Engineer: The target is a VapD family protein from Campylobacter avium.

Target sequence: MVKRKAINFDLSTKELKKYFDNTAQAYNQIKEFMFENSFEYKQYSGYVSKEALNKKQVSKLIEKLKNQLTWLPYCVVHFDITDIAEQYDLTEQIKTPTTNLNEKQKDIRKQKK

Starting minibinder: NPIPEIDPQVTYLEARNALSEFMSREEAERIAIAYARILKLLNKRERYEMYQAYLRLIEELEAQ

Co-folded model of the target and the binder:
């Protein structure tokens, strides 16, 4: 089944300091990798793929990540990937009232005021 | 030397993970969110100075 993916991770600051003078460098490398591979930041949640990915694409992504960020395997505390349910934008549908019935009800109420 | 770019989203993740070593995950989350929100309001120089202050805080926590 093909779904958009959310990636979340935790890194060990102690282990990161073995590779980086400034641990921000590690998090910046992950950001660059994610943006290059069609992920986007989701505010306070981590990274989300712009497109749906299948199992094979996920496996290739993980191998690319490990090969590009050779320090990452030694610094990860937790790393998960989760399917994101399909989202449908219903804003315009919700904003479209059931015109005749609702307008008649509003008119009746205005007249009684 | 040019002032390094401080990305509030990257810094949120860094701060959340680092602070979690010294406090509950919930407390670290709240602090990291507030910190990232403040960084978004700051210019490049101010972000760098705030990030330096954050690093000093982490050093103080590690020394306890």
């Amino acid at each position: 089944m093909v779904k958009r993916k959310a990636i979340n991770f935790d890194l060990s600051t102690k282990e990161l300091k073995k590779y980086f003078d400034n641990t921000a460098q590690a998090y910046n490398q992950i950001k660059e990798f994610m943006f290059e591979n069609s992920f986007e930041y989701k505010q306070y949640s981590g990274y989300v793929s712009k497109e749906a990915l299948n199992k094979k694409q996920v496996s290739k992504l993980i191998e690319k990540l490990k090969n590009q960020l050779t320090w990452l395997p030694y610094c990860v505390v937790h790393f998960d990937i989760t399917d994101i349910a399909e989202q449908y934008d219903l804003t315009e549908q919700i904003k479209t009232p059931t015109t005749n019935l609702n307008e008649k009800q509003k008119d009746i109420r205005k007249q009684k005021k | 030397n040019p002032i390094p770019e401080i990305d509030p989203q990257v810094t949120y993740l860094e701060a959340r993970n680092a602070l979690s070593e010294f406090m509950s995950r919930e407390e670290a989350e709240r602090i990291a969110i507030a910190y990232a929100r403040i960084l978004k309001l700051l210019n490049k120089r101010e972000r760098y100075e705030m990030y330096q202050a954050y690093l000093r805080l982490i050093e103080e926590l590690e020394a306890q």

Analyst: Every structure and binding change here is a computed prediction, not a measurement.

Engineer: Does D to F at binder position 7 bring stronger binding than the starting design?

Analyst: No, predicted binding weakens. D7, in a loop, forms a salt bridge with target K31. Phenylalanine lacks the charge for that, a plausible cause, though this candidate cannot be placed reliably on the target.

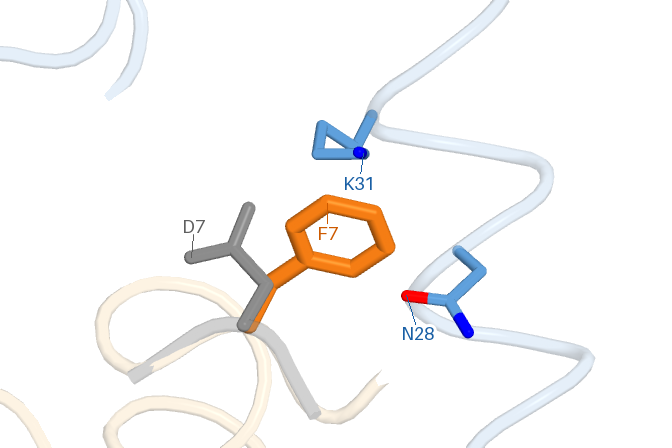
D to F at position 7 near target N28 and K31, with the old side chain gray, the new orange and target residues blue. Throughout, dashed lines are the polar contacts of just the one model drawn; a bond that most other predictions lack is treated as absent in the text.

Engineer: With N to D at position 17, would the complex be more or less stable?

Analyst: Far more stable, as modelled, making this the baseline. In helix 1, N17 touches target D10 and hydrogen-bonds to target Y27. Aspartate keeps both contacts, packs against target L11 and Y27, and hydrogen-bonds to the L11 backbone. Binder L13 and A18 also reach target F9 and T13 respectively, while binder E14 loses its bond to the target A24 backbone. The gains seem to outweigh having a negative charge beside D10.

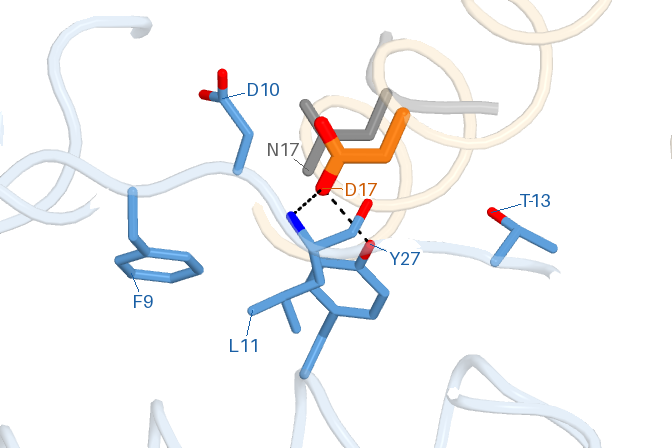
N to D at position 17, with target F9, D10, L11, T13 and Y27.

Engineer: Briefly, Y to M at position 51 and binding?

Analyst: Essentially no predicted effect, so the baseline stays. Y51 in helix 3 hydrogen-bonds to target N22, whereas methionine finds no lasting partner. Binder E14 regains its bond to target A24, perhaps compensating.

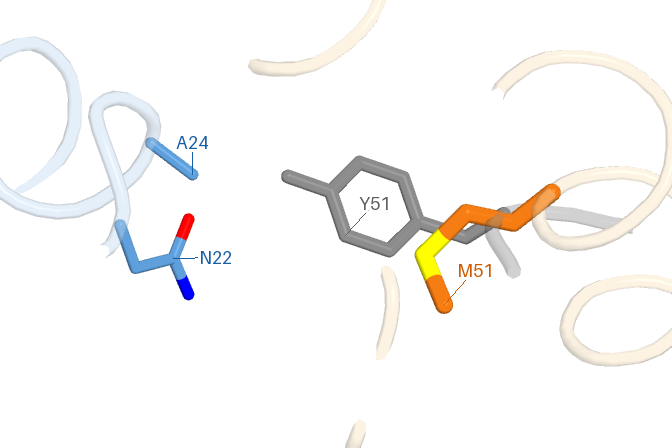
Y to M at position 51, with target N22 and A24.

Engineer: Is L to V at position 13 harmful or helpful?

Analyst: Very harmful, the prediction suggests. L13 in helix 1 rests against target F9 and Y27, while valine reaches only Y27. It is probably too short for this aromatic patch, and it suits a helix less well.

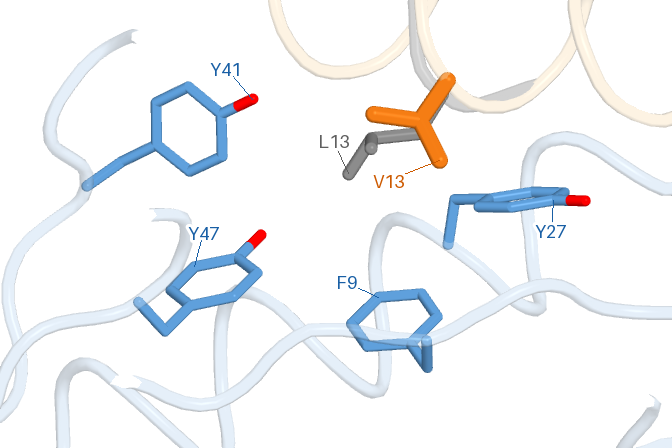
L to V at position 13, with target F9, Y27, Y41 and Y47.

Engineer: Your verdict on E to W at position 21: tighter, looser or the same?

Analyst: About the same in the model, so it is not kept. E21 in helix 1 hydrogen-bonds to the target backbone at T13 and K14; tryptophan only grazes target S12 and T13. The bond from binder E14 to target A24 returns, possibly offsetting the loss.

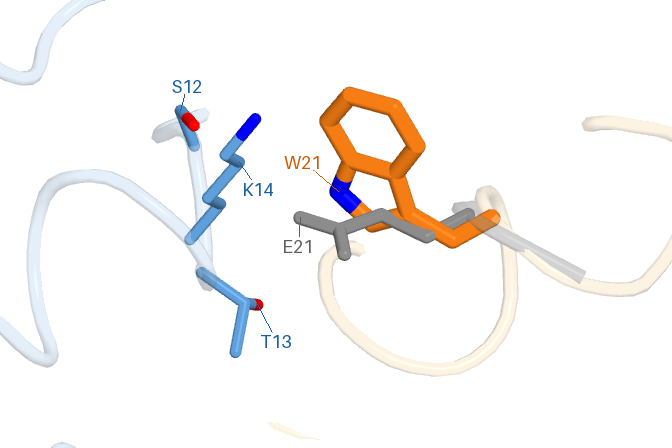
E to W at position 21, with target S12, T13 and K14.

Engineer: Does a candidate with R to K at position 25 and R to H at position 37 outperform the baseline?

Analyst: No, predicted binding is on par, and neither helix 2 swap carries forward. Lysine keeps the salt bridge to target D10 but loses arginine's packing there. Histidine settles against target Y44, which R37 only brushes. The effects could be small or could cancel.

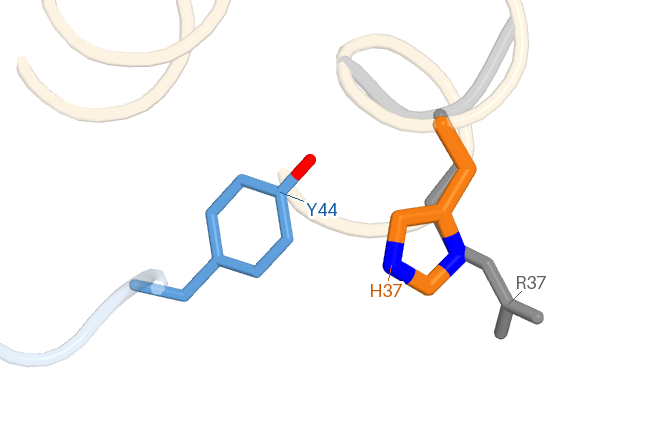
R to H at position 37, with target Y44.

Engineer: Does Y to F at position 12 strengthen binding?

Analyst: Yes, stronger binding is predicted, and this becomes the baseline. Either ring lies against target Y44 from helix 1, and binder L13 loses its contact with target F9. Dropping the hydroxyl may make the ring easier to bury, but the contacts do not explain the gain.

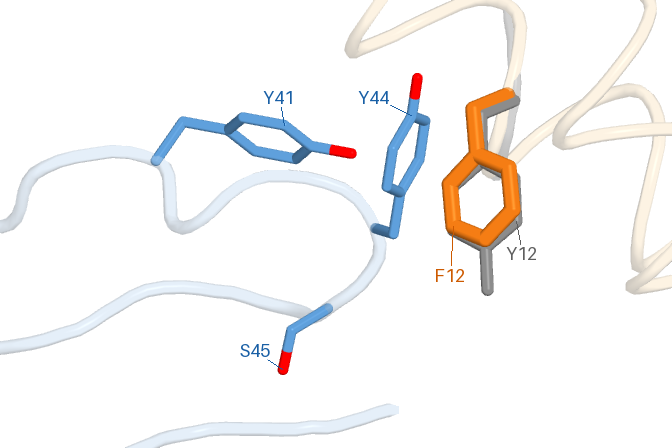
Y to F at position 12, with target Y41, Y44 and S45.

Engineer: Would L to S at position 13 make the complex more or less stable?

Analyst: Much less stable, by prediction. Serine touches target Y27 as leucine does, but a small polar group presumably covers far less of that aromatic surface.

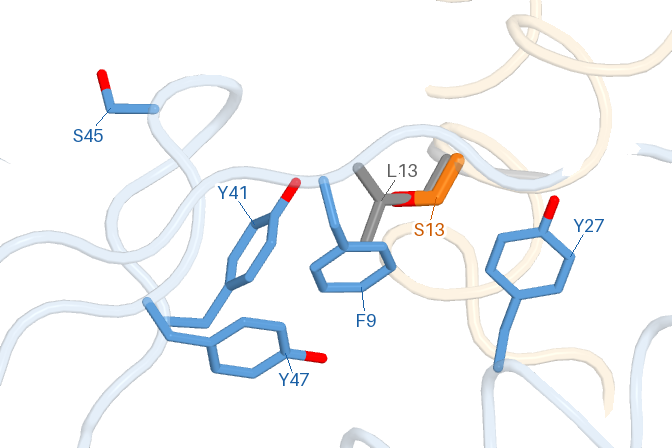
L to S at position 13, with target F9, Y27, Y41 and Y47.

Engineer: In short, what does A to Y at position 18 do to binding?

Analyst: Little in the model, so alanine stays. Both touch target T13 from helix 1, but the hydrogen bond from A18's backbone disappears. Elsewhere, binder Q9 and E14 bond to the backbones of target Y44 and A24, and binder L13 regains target F9, with no net benefit.

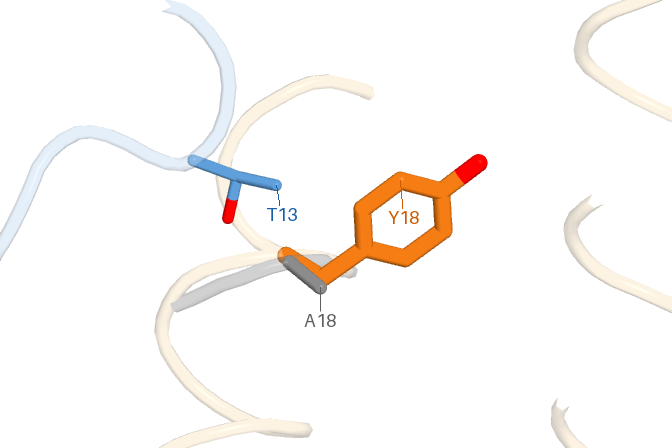
A to Y at position 18, with target T13.

Engineer: Is L to V at position 13 together with E to D at position 21 harmful or helpful?

Analyst: Predicted to be very harmful. In the baseline, L13 meets target Y27 and E21 bonds to the target backbone at T13 and K14; the candidate has no trustworthy bound arrangement. Valine alone already does badly, so it may be responsible, but aspartate's share is unknown.

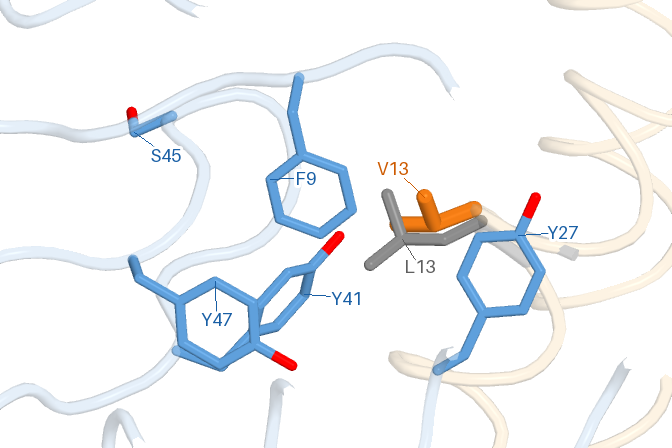
L to V at position 13, with target F9, Y27, Y41, S45 and Y47.

Engineer: Tighter, looser or the same for D to Y at position 17?

Analyst: Far looser, as computed. D17 fits among target D10, L11 and Y27, hydrogen-bonding to L11 and Y27. With tyrosine the binder's placement is uncertain; the ring may be too bulky for that spot.

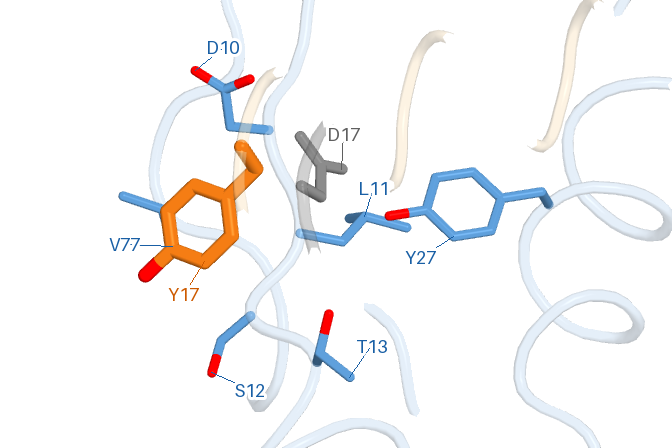
D to Y at position 17, with target D10, L11, Y27 and V77.

Engineer: Is it fair to say that D to N at position 7 outperforms the baseline?

Analyst: No, it is predicted to underperform. The salt bridge to target K31 fades to a glancing contact. Asparagine is similar in size but neutral, so this and the phenylalanine result both suggest that the charge matters.

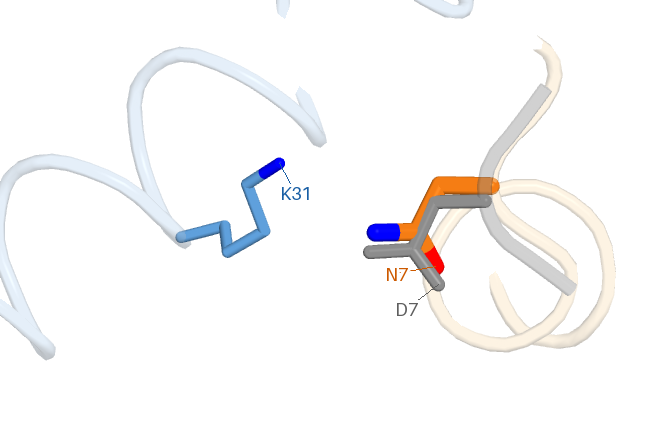
D to N at position 7, with target K31.

Engineer: Do D to S at position 17 and L to G at position 41 together bring stronger binding?

Analyst: Yes, modelled binding strengthens, and both enter the baseline. Serine gives up aspartate's contacts with target L11 and Y27, but hydrogen-bonds to target D10 where like charges previously met. Binder R16 moves from target F9 and D10 to the target S45 backbone. Binder L13 gains target Y47, and binder E21 adds a bond to target T13 as binder A18 loses its packing there.

Position 41, in helix 2, has no persistent target contact with either residue. Relief of repulsion is a plausible explanation, but neither swap appears alone, so neither can take the credit.

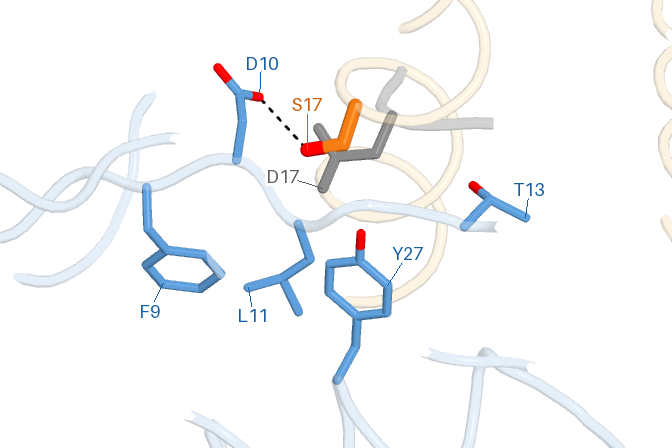
D to S at position 17, with target F9, D10, L11, T13 and Y27.

Engineer: With D to Q at position 7 and E to L at position 14, is the complex more or less stable?

Analyst: Far less stable in the prediction, with no dependable binding geometry. Glutamine lacks D7's charge for target K31. E14, in helix 1, lies against target A24 and Y27 and hydrogen-bonds to target T23, which leucine's side chain cannot do. Either loss could contribute.

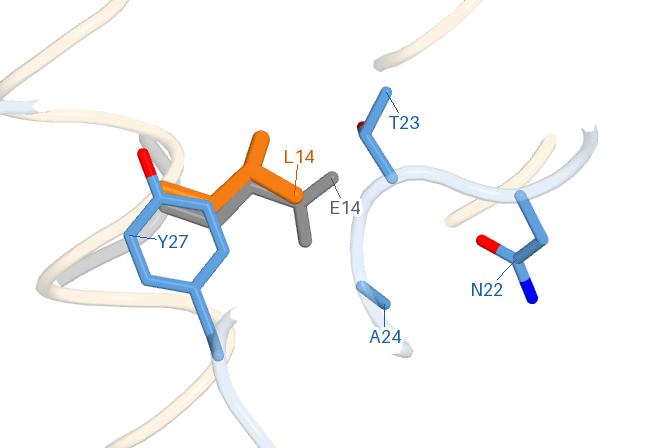
E to L at position 14, with target N22, T23, A24 and Y27.

Engineer: Briefly, L to T at position 13 and binding?

Analyst: It greatly impairs predicted binding. L13 now nestles against target Y27, Y41 and Y47. Threonine touches only target F9 and Y27, and binder R16 loses its bond to target S45. Like valine and serine, it seems too small to fill the site.

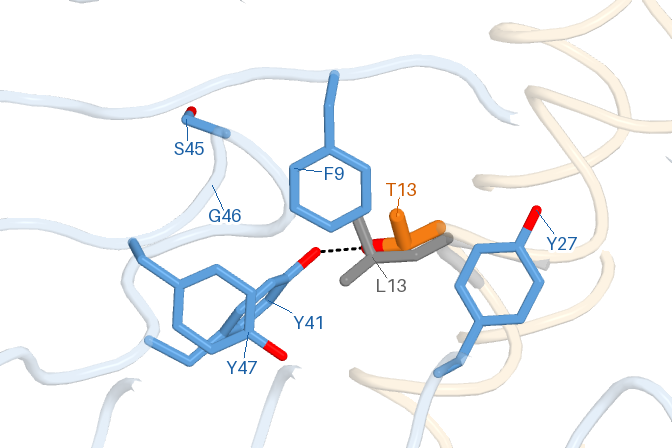
L to T at position 13, with target F9, Y27, Y41, S45 and Y47.

Engineer: Is I to L at position 33 harmful or helpful?

Analyst: Harmful, according to the model. Both side chains meet target Y44 from helix 2, and binder Q9 and A36 even gain contact with that ring. The contacts leave the decline unexplained, though side-chain shape may matter.

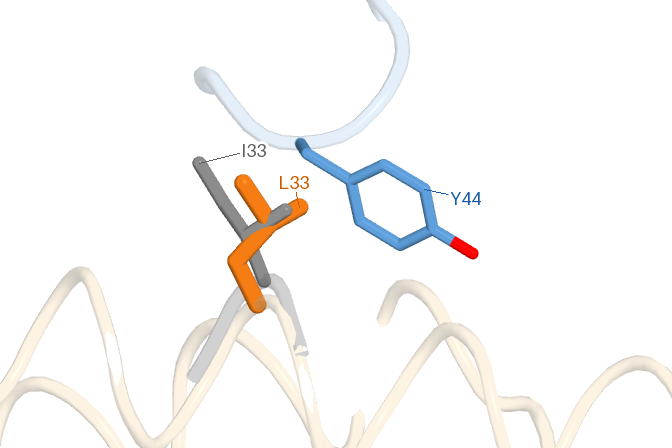
I to L at position 33, with target Y44.

Engineer: Your verdict on R to K at position 16: tighter, looser or the same?

Analyst: Much looser binding is expected. R16 in helix 1 hydrogen-bonds to the target S45 backbone, whereas lysine merely skims target D10. Both are positive, so arginine's reach and hydrogen-bonding geometry probably make the difference.

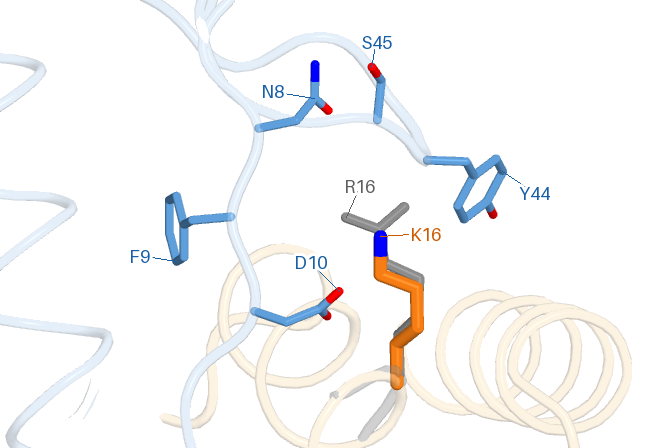
R to K at position 16, with target N8, F9, D10, Y44 and S45.

Engineer: Which design comes out best overall?

Analyst: The one with Y to F at position 12, N to S at position 17 (by way of D) and L to G at position 41. Its interface is confidently modelled, and its predicted binding is far better than the starting design's.

Final sequence: NPIPEIDPQVTFLEARSALSEFMSREEAERIAIAYARILKGLNKRERYEMYQAYLRLIEELEAQ

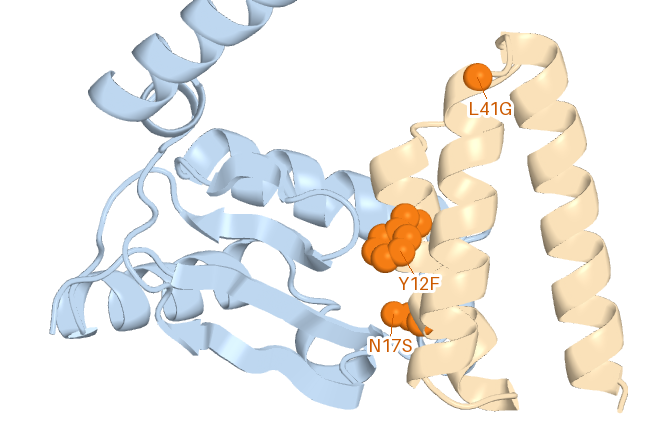
The final complex, with the target pale blue, the binder pale orange and side chains that differ from the start as orange spheres.

Engineer: What does this target want from a binder?

Analyst: The predictions favor an interface carried by binder helix 1, with hydrophobic side chains against the target's tyrosines. That means leucine at 13 for target Y27, Y41 and Y47, and phenylalanine at 12 for target Y44, joined by isoleucine at 33 from helix 2.

Around these, they favor aspartate at 7 for target K31, arginine at 16 for the target S45 backbone, and a small hydrogen-bonding residue at 17 beside target D10. The best candidate has serine there, though only in company with glycine at 41. Binder E14 seems worth keeping, on the evidence of a paired swap, while positions 18, 21, 25, 37 and 51 tolerate some change.

They disfavor shortening the side chain at 13, putting a bulky ring at 17 or removing the charge at 7. Even conservative swaps, lysine at 16 or leucine at 33, weaken predicted binding.